# Antibody Fv variants against a YCII-related protein

The target is a YCII-related domain-containing protein from Mucilaginibacter.

Target sequence: MIHASAYKDPHHVMLFFEEITNAANHQQCLTDRVGYYEELKSNGKVVISGNFWNQDKNFVIVSVSNDDELLHIIENDPAIKQNVLELVKAMPF

Starting Fv, numbered sequentially along each chain: VH: QVQLVQSGAEVKKPGSSVKVSCKASGIDFRFIIISWVRQAPGQGLEWIGGIDTFYEKTNYNAKFQGRVTITVDKSTTTAYMELSSLRSEDTAVYFCARSNVRSQLAGFRVWGQGTTVTVSS VL: DIQMTQSPSSLSASVGDRVTITCKASQSISNYLAWYQQKPGKAPKFLIYAASSRGSGVPDRFSGSGSGTDFTLTISSLQPEDFATYFCQQGYSYPLTFGQGTKLEIK

Predicted complex (target, then binder):
Amino acid sequence: MIHASAYKDPHHVMLFFEEITNAANHQQCLTDRVGYYEELKSNGKVVISGNFWNQDKNFVIVSVSNDDELLHIIENDPAIKQNVLELVKAMPF
Amino acid sequence: QVQLVQSGAEVKKPGSSVKVSCKASGIDFRFIIISWVRQAPGQGLEWIGGIDTFYEKTNYNAKFQGRVTITVDKSTTTAYMELSSLRSEDTAVYFCARSNVRSQLAGFRVWGQGTTVTVSS
Amino acid sequence: DIQMTQSPSSLSASVGDRVTITCKASQSISNYLAWYQQKPGKAPKFLIYAASSRGSGVPDRFSGSGSGTDFTLTISSLQPEDFATYFCQQGYSYPLTFGQGTKLEIK
Repeated sequence: MIHASAYKDPHHVMLFFEEITNAANHQQCLTDRVGYYEELKSNGKVVISGNFWNQDKNFVIVSVSNDDELLHIIENDPAIKQNVLELVKAMPF
Repeated sequence: QVQLVQSGAEVKKPGSSVKVSCKASGIDFRFIIISWVRQAPGQGLEWIGGIDTFYEKTNYNAKFQGRVTITVDKSTTTAYMELSSLRSEDTAVYFCARSNVRSQLAGFRVWGQGTTVTVSS
Repeated sequence: DIQMTQSPSSLSASVGDRVTITCKASQSISNYLAWYQQKPGKAPKFLIYAASSRGSGVPDRFSGSGSGTDFTLTISSLQPEDFATYFCQQGYSYPLTFGQGTKLEIK
């Protein structure tokens, strides 16, 4: 049986983000982003979030069932919407 | 890092087609927009079209509608642009470029090295 | 289609000069405006998006401003590596369109 690329059961995905611009100049966006992921965490969609590699790299671990759910989380991230960060990698584990 | 690597130079006859490839690495290919932009010798930049890699939805400049096809192969993380019914005025360097996920405000952050297409009789 | 008109078409300047390049849109594009630098035989290099947001790794001497129809790129103290052609680009509506370019030459 070839494993389908779409996720059927909830699983963890590590999302890695990099700066498009100097994120330190976008403090309101970063504040909104903290609130965004805290809300998702309270709903069981985010496991943890934090910085990785010298504080200019960022990651989030999410719990999703498929790529549509994953895209929805990414698209509504305030830093993605405001072009402060970009998603570099989404790694299931 | 994020890279876009394009196929090599092409010399074509009028009326033929060309297909240029653009392989992406260092980024998750599922969640990006790849655009194609050309530059004729000594001229400015002209947007041809683009593709949303997630939905595989295309947008084309009306100037090229009917002659251009943009596609992706997710398994090889490669975008393609095919331009048909070539004319001498299609002689240009063809670039692929990536915008941020779902946003044109980010501009074209990463560019391929360019592919020279020469159309001569 | 939204036309993007740059001024001047070319400009001569010396190292250390302050340089301003303008870009005018044929209709309002809000702040959906990017700037690129291009050297001969090379792909464009991303500088600024959203009219004023500098890309990561772009030197502080590059700044952008404007909203609506009138935009500027300013280089506060010109360096030898800044001699190039500069393009603006609107991302407001399809088709995406570029200004005709401004060639910045060493005086």

Every structure and effect on binding here is computed, not measured.

## Round 1

Predicted binding after heavy-chain Lys57 to Ser is on par with that of the parent, here the starting design. Neither side chain at this CDR-H2 position keeps contact with the target, so the charge appears dispensable. Heavy-chain Asn100 also stops resting against target Glu86, at no evident cost. Lys57 stays.

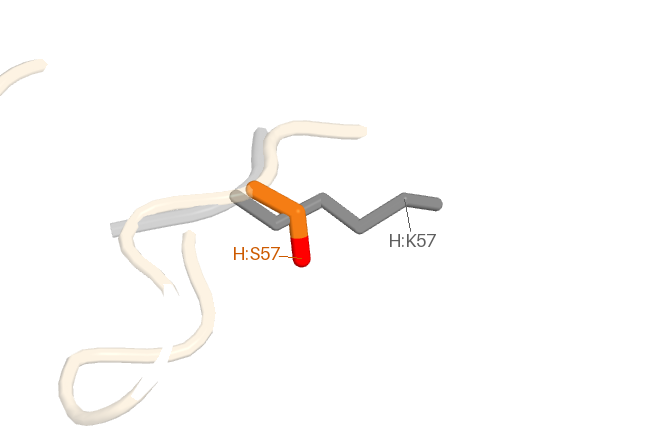
Heavy-chain Lys57 to Ser, old side chain gray and new orange, with no target residue (otherwise blue) near enough to draw. Here and below, any dashes link polar atoms that lie close in one sampled model; only those that persist from model to model count as bonds in the text.

## Round 2

With light-chain Ser53 to Thr, modelled binding stays put. Serine grazes target Thr21 and His26, while threonine, a methyl group larger, settles against Thr21. Heavy-chain Asn100 again loses its packing with target Glu86, perhaps offsetting that gain. The parent is kept.

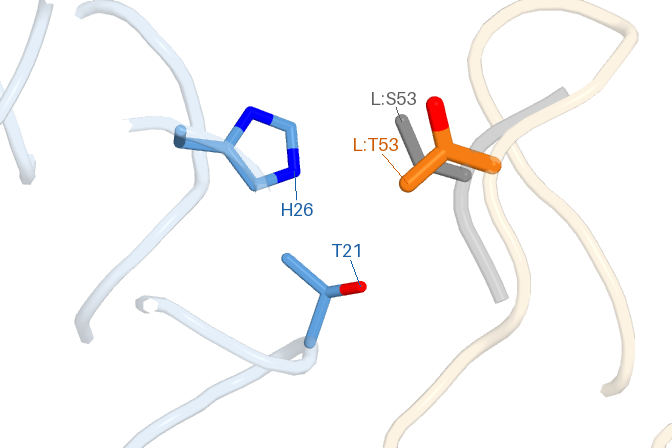
Light-chain Ser53 to Thr, with target Thr21 and His26.

## Round 3

In the heavy-chain Arg30 to Tyr variant, predicted recognition of the target is poorer than in the parent. This CDR-H1 arginine forms a salt bridge with target Asp67 and a hydrogen bond to the target Ala90 backbone. Tyrosine cannot be placed reliably, but losing the charge pair is a likely cause. Arg30 stays.

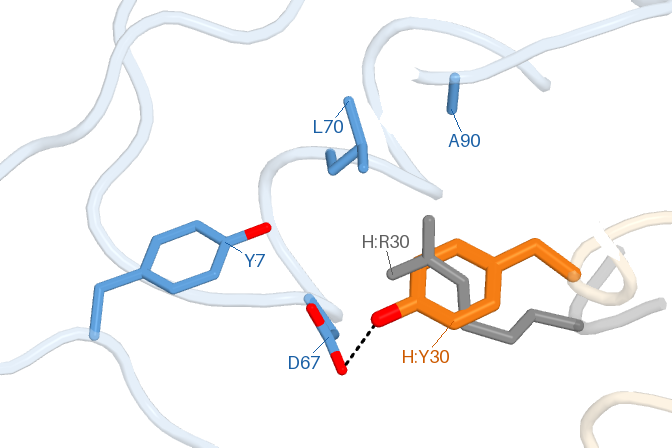
Heavy-chain Arg30 to Tyr, with target Tyr7, Asp67, Leu70 and Ala90.

## Round 4

For the Fv carrying heavy-chain Phe31 to Asn, computed association is disfavored relative to the parent. Phenylalanine lies in a hydrophobic patch formed by target Leu70, Leu71 and Ile74 on a helix and Leu87 on a strand. Asparagine's position is uncertain, but a small polar amide probably covers this patch poorly. Phe31 stays.

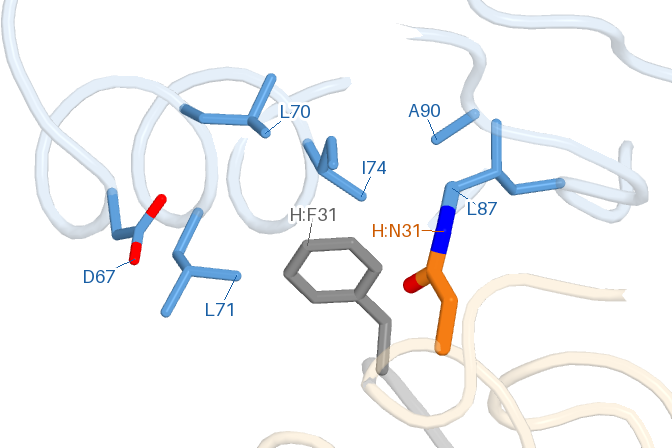
Heavy-chain Phe31 to Asn, with target Leu70, Leu71, Ile74 and Leu87.

## Round 5

If light-chain Ser56 to Glu is introduced, the predicted verdict for binding is impairment. Serine shares a backbone-to-backbone hydrogen bond with target Ile20. Glutamate could in principle keep that bond, and without a dependable model of it the loss is unexplained. Ser56 stays.

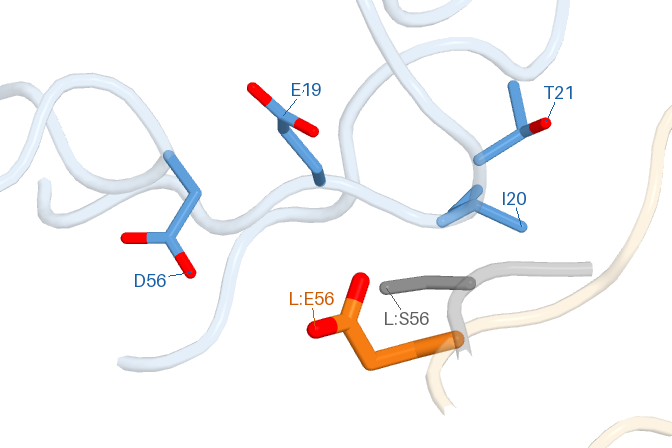
Light-chain Ser56 to Glu, with target Glu19, Ile20, Thr21 and Asp56.

## Round 6

Heavy-chain Tyr55 to Leu and Arg109 to Tyr together weaken the predicted interaction. In the parent, Tyr55 leans on target Leu71, while Arg109 touches target Ile20 and pairs with target Glu86. Neither new residue is placed with confidence. Losing the salt bridge may matter, but the effects cannot be separated, and both replacements are dropped.

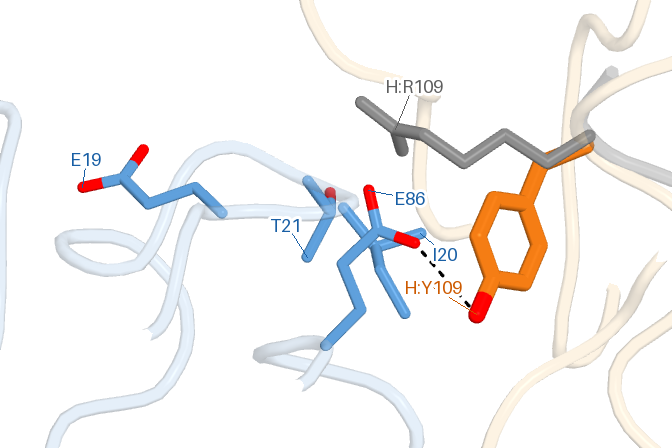
Heavy-chain Arg109 to Tyr, with target Glu19, Ile20, Thr21 and Glu86.

## Round 7

Binding after heavy-chain Phe31 to Leu is predicted to be worse than the parent's. Leucine's placement is unresolved, but the result suggests that hydrophobicity alone is not enough: the patch around target Leu71 and Leu87 may need the breadth of the phenyl ring. Phe31 stays.

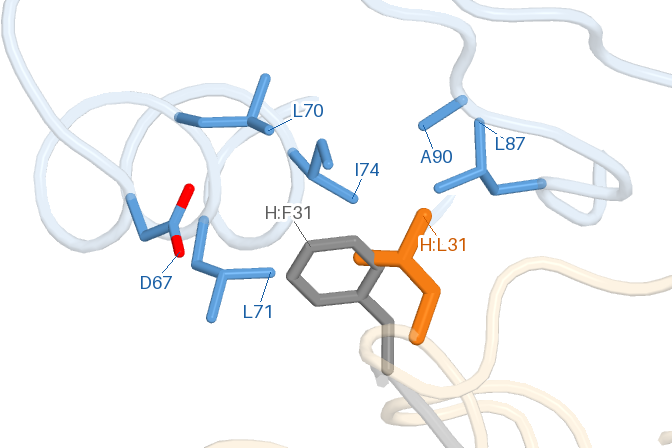
Heavy-chain Phe31 to Leu, with target Leu70, Leu71, Ile74 and Leu87.

## Round 8

With heavy-chain Ile27 to Tyr, computed binding holds about level. Isoleucine rests against target Val88, and the tyrosine's arrangement is uncertain. The position seems to tolerate a larger side chain without benefiting, so the parent is kept.

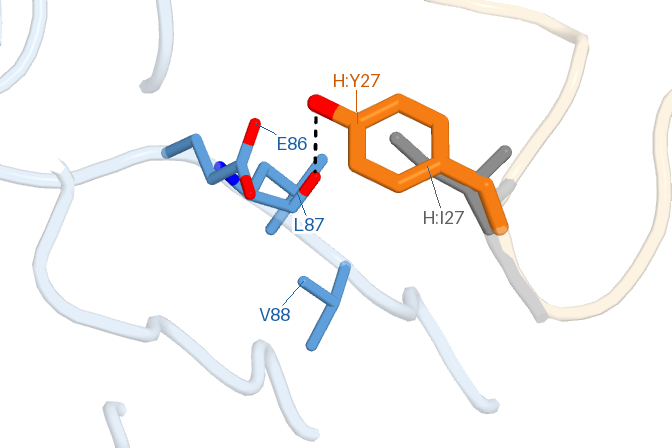
Heavy-chain Ile27 to Tyr, with target Glu86, Leu87 and Val88.

## Round 9

In the variant combining heavy-chain Gly107 to Val and light-chain Tyr49 to Val, predicted recognition is greatly improved over the parent. Gly107 has no lasting target contact, whereas Val107 meets target Asn83. Tyr49 touches target Ile20, Thr21 and Asn83 and hydrogen bonds to the Asn83 backbone; Val49 keeps only the Asn83 packing.

Elsewhere, heavy-chain Asn100 gains packing with target Ile80 and a hydrogen bond to its backbone, and heavy-chain Val101 reaches target Leu71. Light-chain Arg54 loses its backbone hydrogen bond to target Thr21. Shifting bulk between the chains may let CDR-H3 seat better, though neither replacement can be credited alone. Both enter the new parent.

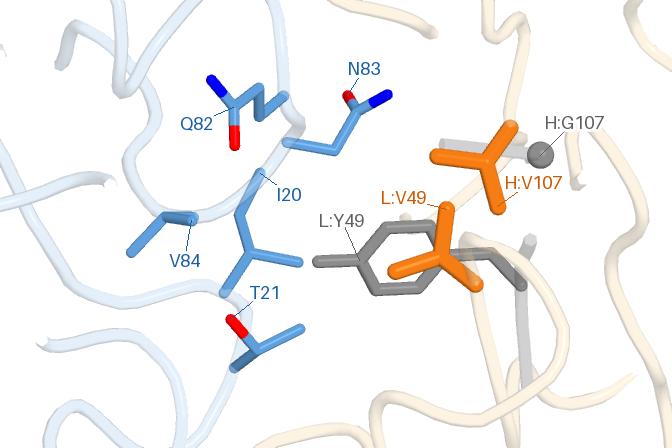
Light-chain Tyr49 to Val and heavy-chain Gly107 to Val, with target Ile20, Thr21, Gln82, Asn83 and Val84.

## Round 10

For the Fv carrying heavy-chain Glu56 to Asp, modelled association is less favorable than for the parent. The side chain shortens but keeps its charge. Neither version steadily engages the target, so the contacts do not explain the result. Glu56 stays.

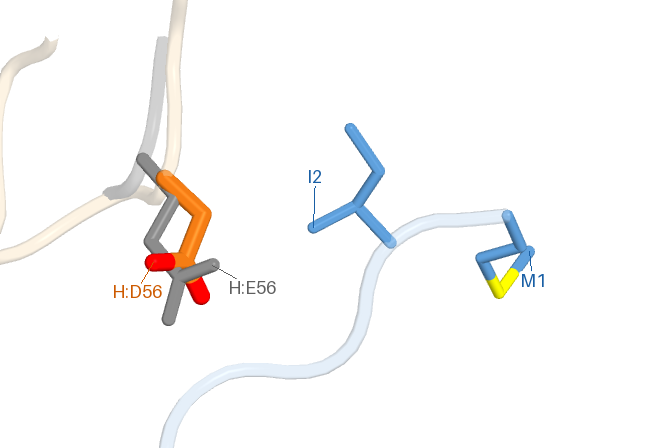
Heavy-chain Glu56 to Asp, with target Met1 and Ile2.

## Round 11

If heavy-chain Asn100 to Met and light-chain Ser53 to Arg are introduced, binding is expected to suffer. Asn100 hydrogen bonds to target Asn83 and the backbones of target Ile80 and Leu85. Methionine lies against target Ile80, Glu86 and Leu87 but makes none of those bonds. Arg53 adds packing with target Thr21 and hydrogen bonds to target Gln82. The lost amide bonds may outweigh these gains, although neither replacement is tested alone. Both are dropped.

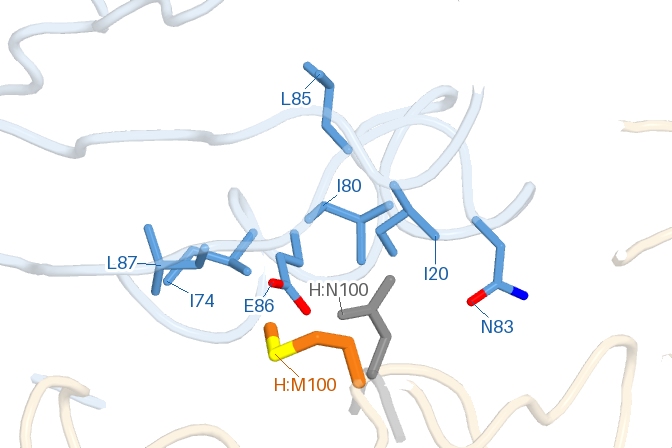
Heavy-chain Asn100 to Met, with target Ile80, Asn83, Leu85, Glu86 and Leu87.

## Round 12

Heavy-chain Ile27 to Leu and Phe31 to His together weaken the predicted interaction sharply. Ile27 now only brushes target Leu87 and Val88, while Phe31 still spans the hydrophobic patch. Neither new side chain is reliably modelled. A polar imidazole suiting that patch poorly would fit earlier rounds, but Leu27 may contribute. The parent is kept.

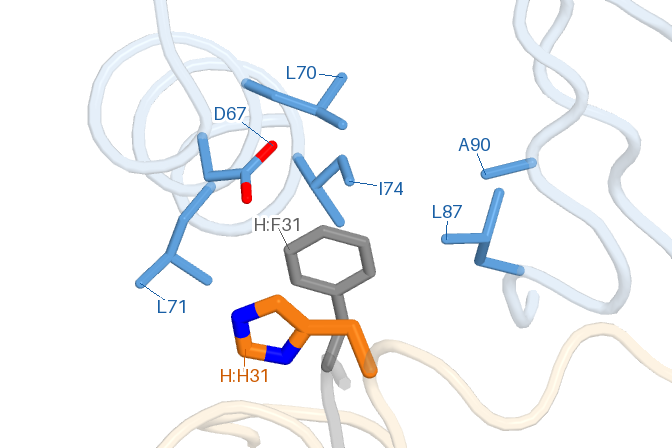
Heavy-chain Phe31 to His, with target Leu70, Leu71, Ile74 and Leu87.

## Round 13

Predicted binding after heavy-chain Leu105 to Glu is better than the parent's. Both residues hydrogen bond through their backbone to target Asn83, so direct contacts do not account for the gain. Longer-range attraction to target Lys81 is one possibility. Glu105 is carried forward.

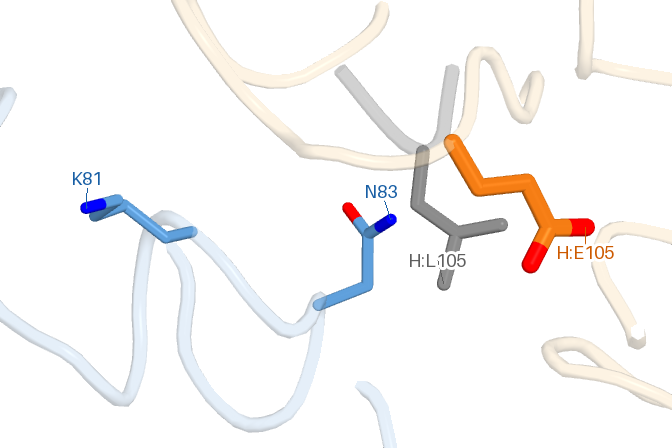
Heavy-chain Leu105 to Glu, with target Lys81 and Asn83.

## Round 14

With heavy-chain Phe31 to Leu on the current parent, computed binding drops steeply. Leucine keeps target Leu87 but loses Leu70, Leu71 and Ile74, apparently too small to bridge strand and helix. Heavy-chain Phe54 also leaves target Asp68, and heavy-chain Asn100 releases target Ile80. A new hydrogen bond from heavy-chain Tyr55 to target Asp68 does not seem to compensate. Phe31 stays.

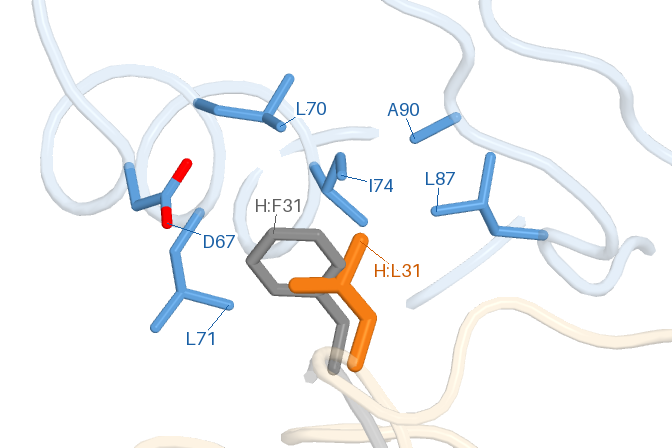
Heavy-chain Phe31 to Leu, with target Leu70, Leu71, Ile74 and Leu87.

## Round 15

In the heavy-chain Phe54 to Ile variant, modelled recognition is poorer than in the parent. The ring lies along the target helix over Asp67, Asp68 and Leu71, whereas isoleucine reaches only Leu71. A flat aromatic face probably covers this surface better than a short branched chain. Phe54 stays.

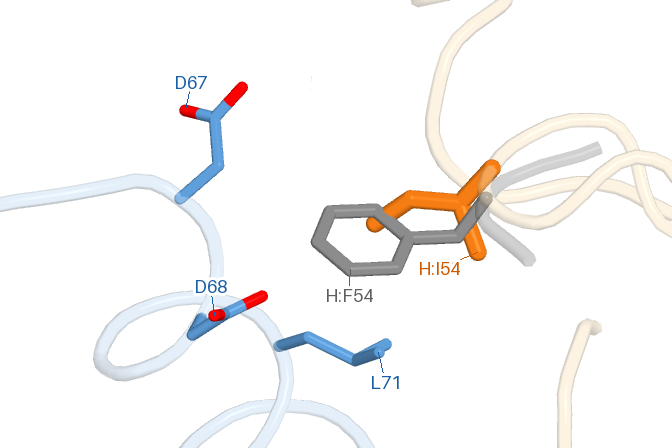
Heavy-chain Phe54 to Ile, with target Asp67, Asp68 and Leu71.

## Round 16

For the Fv carrying heavy-chain Arg98 to Lys, predicted association is favored over the parent. Both residues form a salt bridge with target Glu86. Hydrogen bonds disappear between heavy-chain Asn100 and target Asn83, and between heavy-chain Arg109 and the target Glu19 backbone. Lysine's compact charged group may fit better, but the contacts offer no clear reason. Lys98 is carried forward.

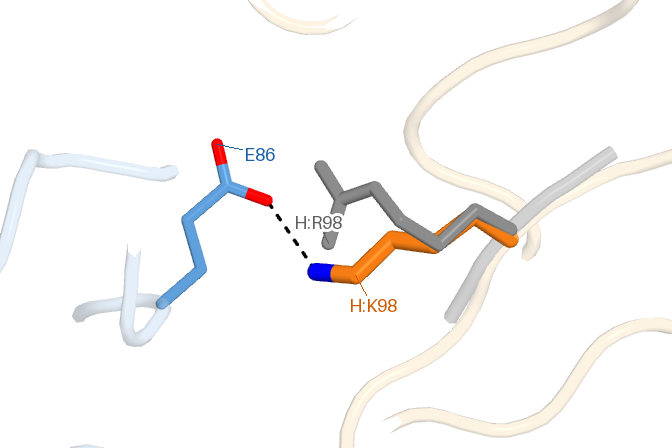
Heavy-chain Arg98 to Lys, with target Glu86.

## Round 17

If heavy-chain Val101 to Tyr is introduced, the prediction for binding is essentially no change. Valine touches target Glu75, and tyrosine extends to target Leu71 as well. Heavy-chain Asn100 regains its hydrogen bond to target Asn83. These added contacts bring no evident benefit, and Val101 stays.

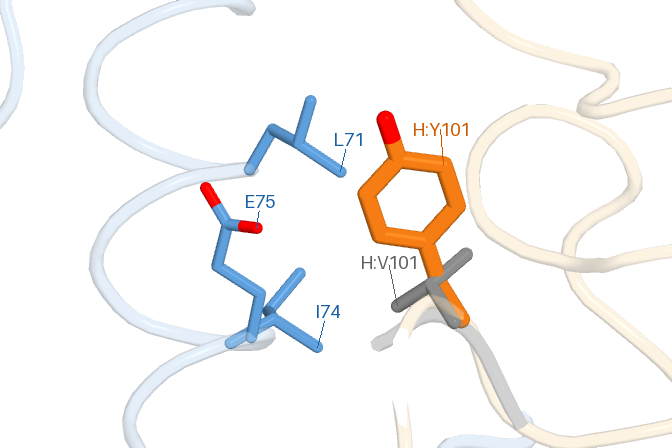
Heavy-chain Val101 to Tyr, with target Leu71, Ile74 and Glu75.

## Round 18

Heavy-chain Arg109 to Asn leaves the computed interaction much as it is. Asparagine still touches target Ile20 and trades the salt bridge with target Glu86 for a hydrogen bond. Heavy-chain Asp28 and Arg30 lose their bonds to the target Ala90 backbone, and heavy-chain Asn100 loses its packing with Glu86. Charge at position 109 seems optional, perhaps because heavy-chain Lys98 also pairs with that glutamate. The parent is kept.

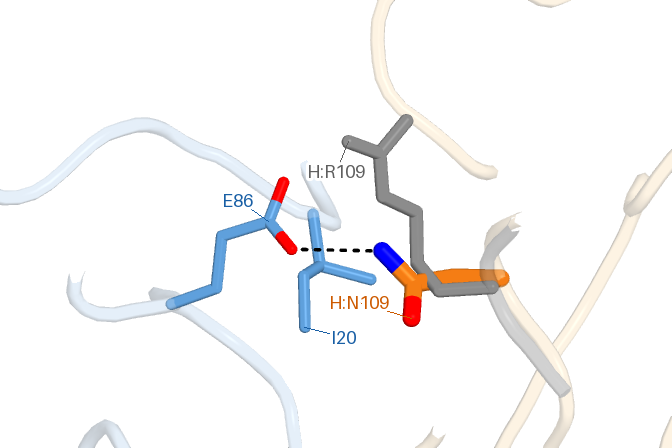
Heavy-chain Arg109 to Asn, with target Ile20 and Glu86.

## Final design and target preferences

The best design is the round 16 variant, carrying heavy-chain Arg98 to Lys, Leu105 to Glu and Gly107 to Val, plus light-chain Tyr49 to Val. Its predicted binding is far better than the start's, and its interface is modelled with confidence.

Final Fv: VH: QVQLVQSGAEVKKPGSSVKVSCKASGIDFRFIIISWVRQAPGQGLEWIGGIDTFYEKTNYNAKFQGRVTITVDKSTTTAYMELSSLRSEDTAVYFCAKSNVRSQEAVFRVWGQGTTVTVSS VL: DIQMTQSPSSLSASVGDRVTITCKASQSISNYLAWYQQKPGKAPKFLIVAASSRGSGVPDRFSGSGSGTDFTLTISSLQPEDFATYFCQQGYSYPLTFGQGTKLEIK

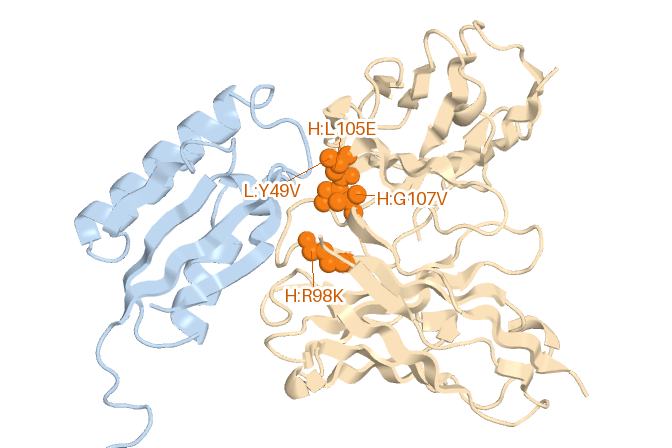
The final complex, target pale blue and Fv pale orange, with side chains that differ from the start as orange spheres.

Along the target helix, the predictions favor phenylalanine at heavy-chain 31, spanning target Leu70, Leu71, Ile74 and strand residue Leu87, and another at heavy-chain 54. They also favor positive partners for the target's acids: heavy-chain Arg30 for Asp67, and lysine over arginine at heavy-chain 98 for Glu86. Heavy-chain Arg102 pairs with target Glu75 and heavy-chain Asp28 bonds to the target Val88 backbone, but neither is varied.

Around target Ile80 to Leu85, the favored design has a hydrogen-bonding amide at heavy-chain 100, glutamate at heavy-chain 105, and compact valines at heavy-chain 107 and light-chain 49. Of these, only the glutamate is tested alone.

The predictions argue against smaller or polar residues at heavy-chain 31, against heavy-chain Tyr30, Ile54 or Asp56, and against light-chain Glu56. Extra bulk at heavy-chain 27 or 101 is tolerated but brings no predicted gain.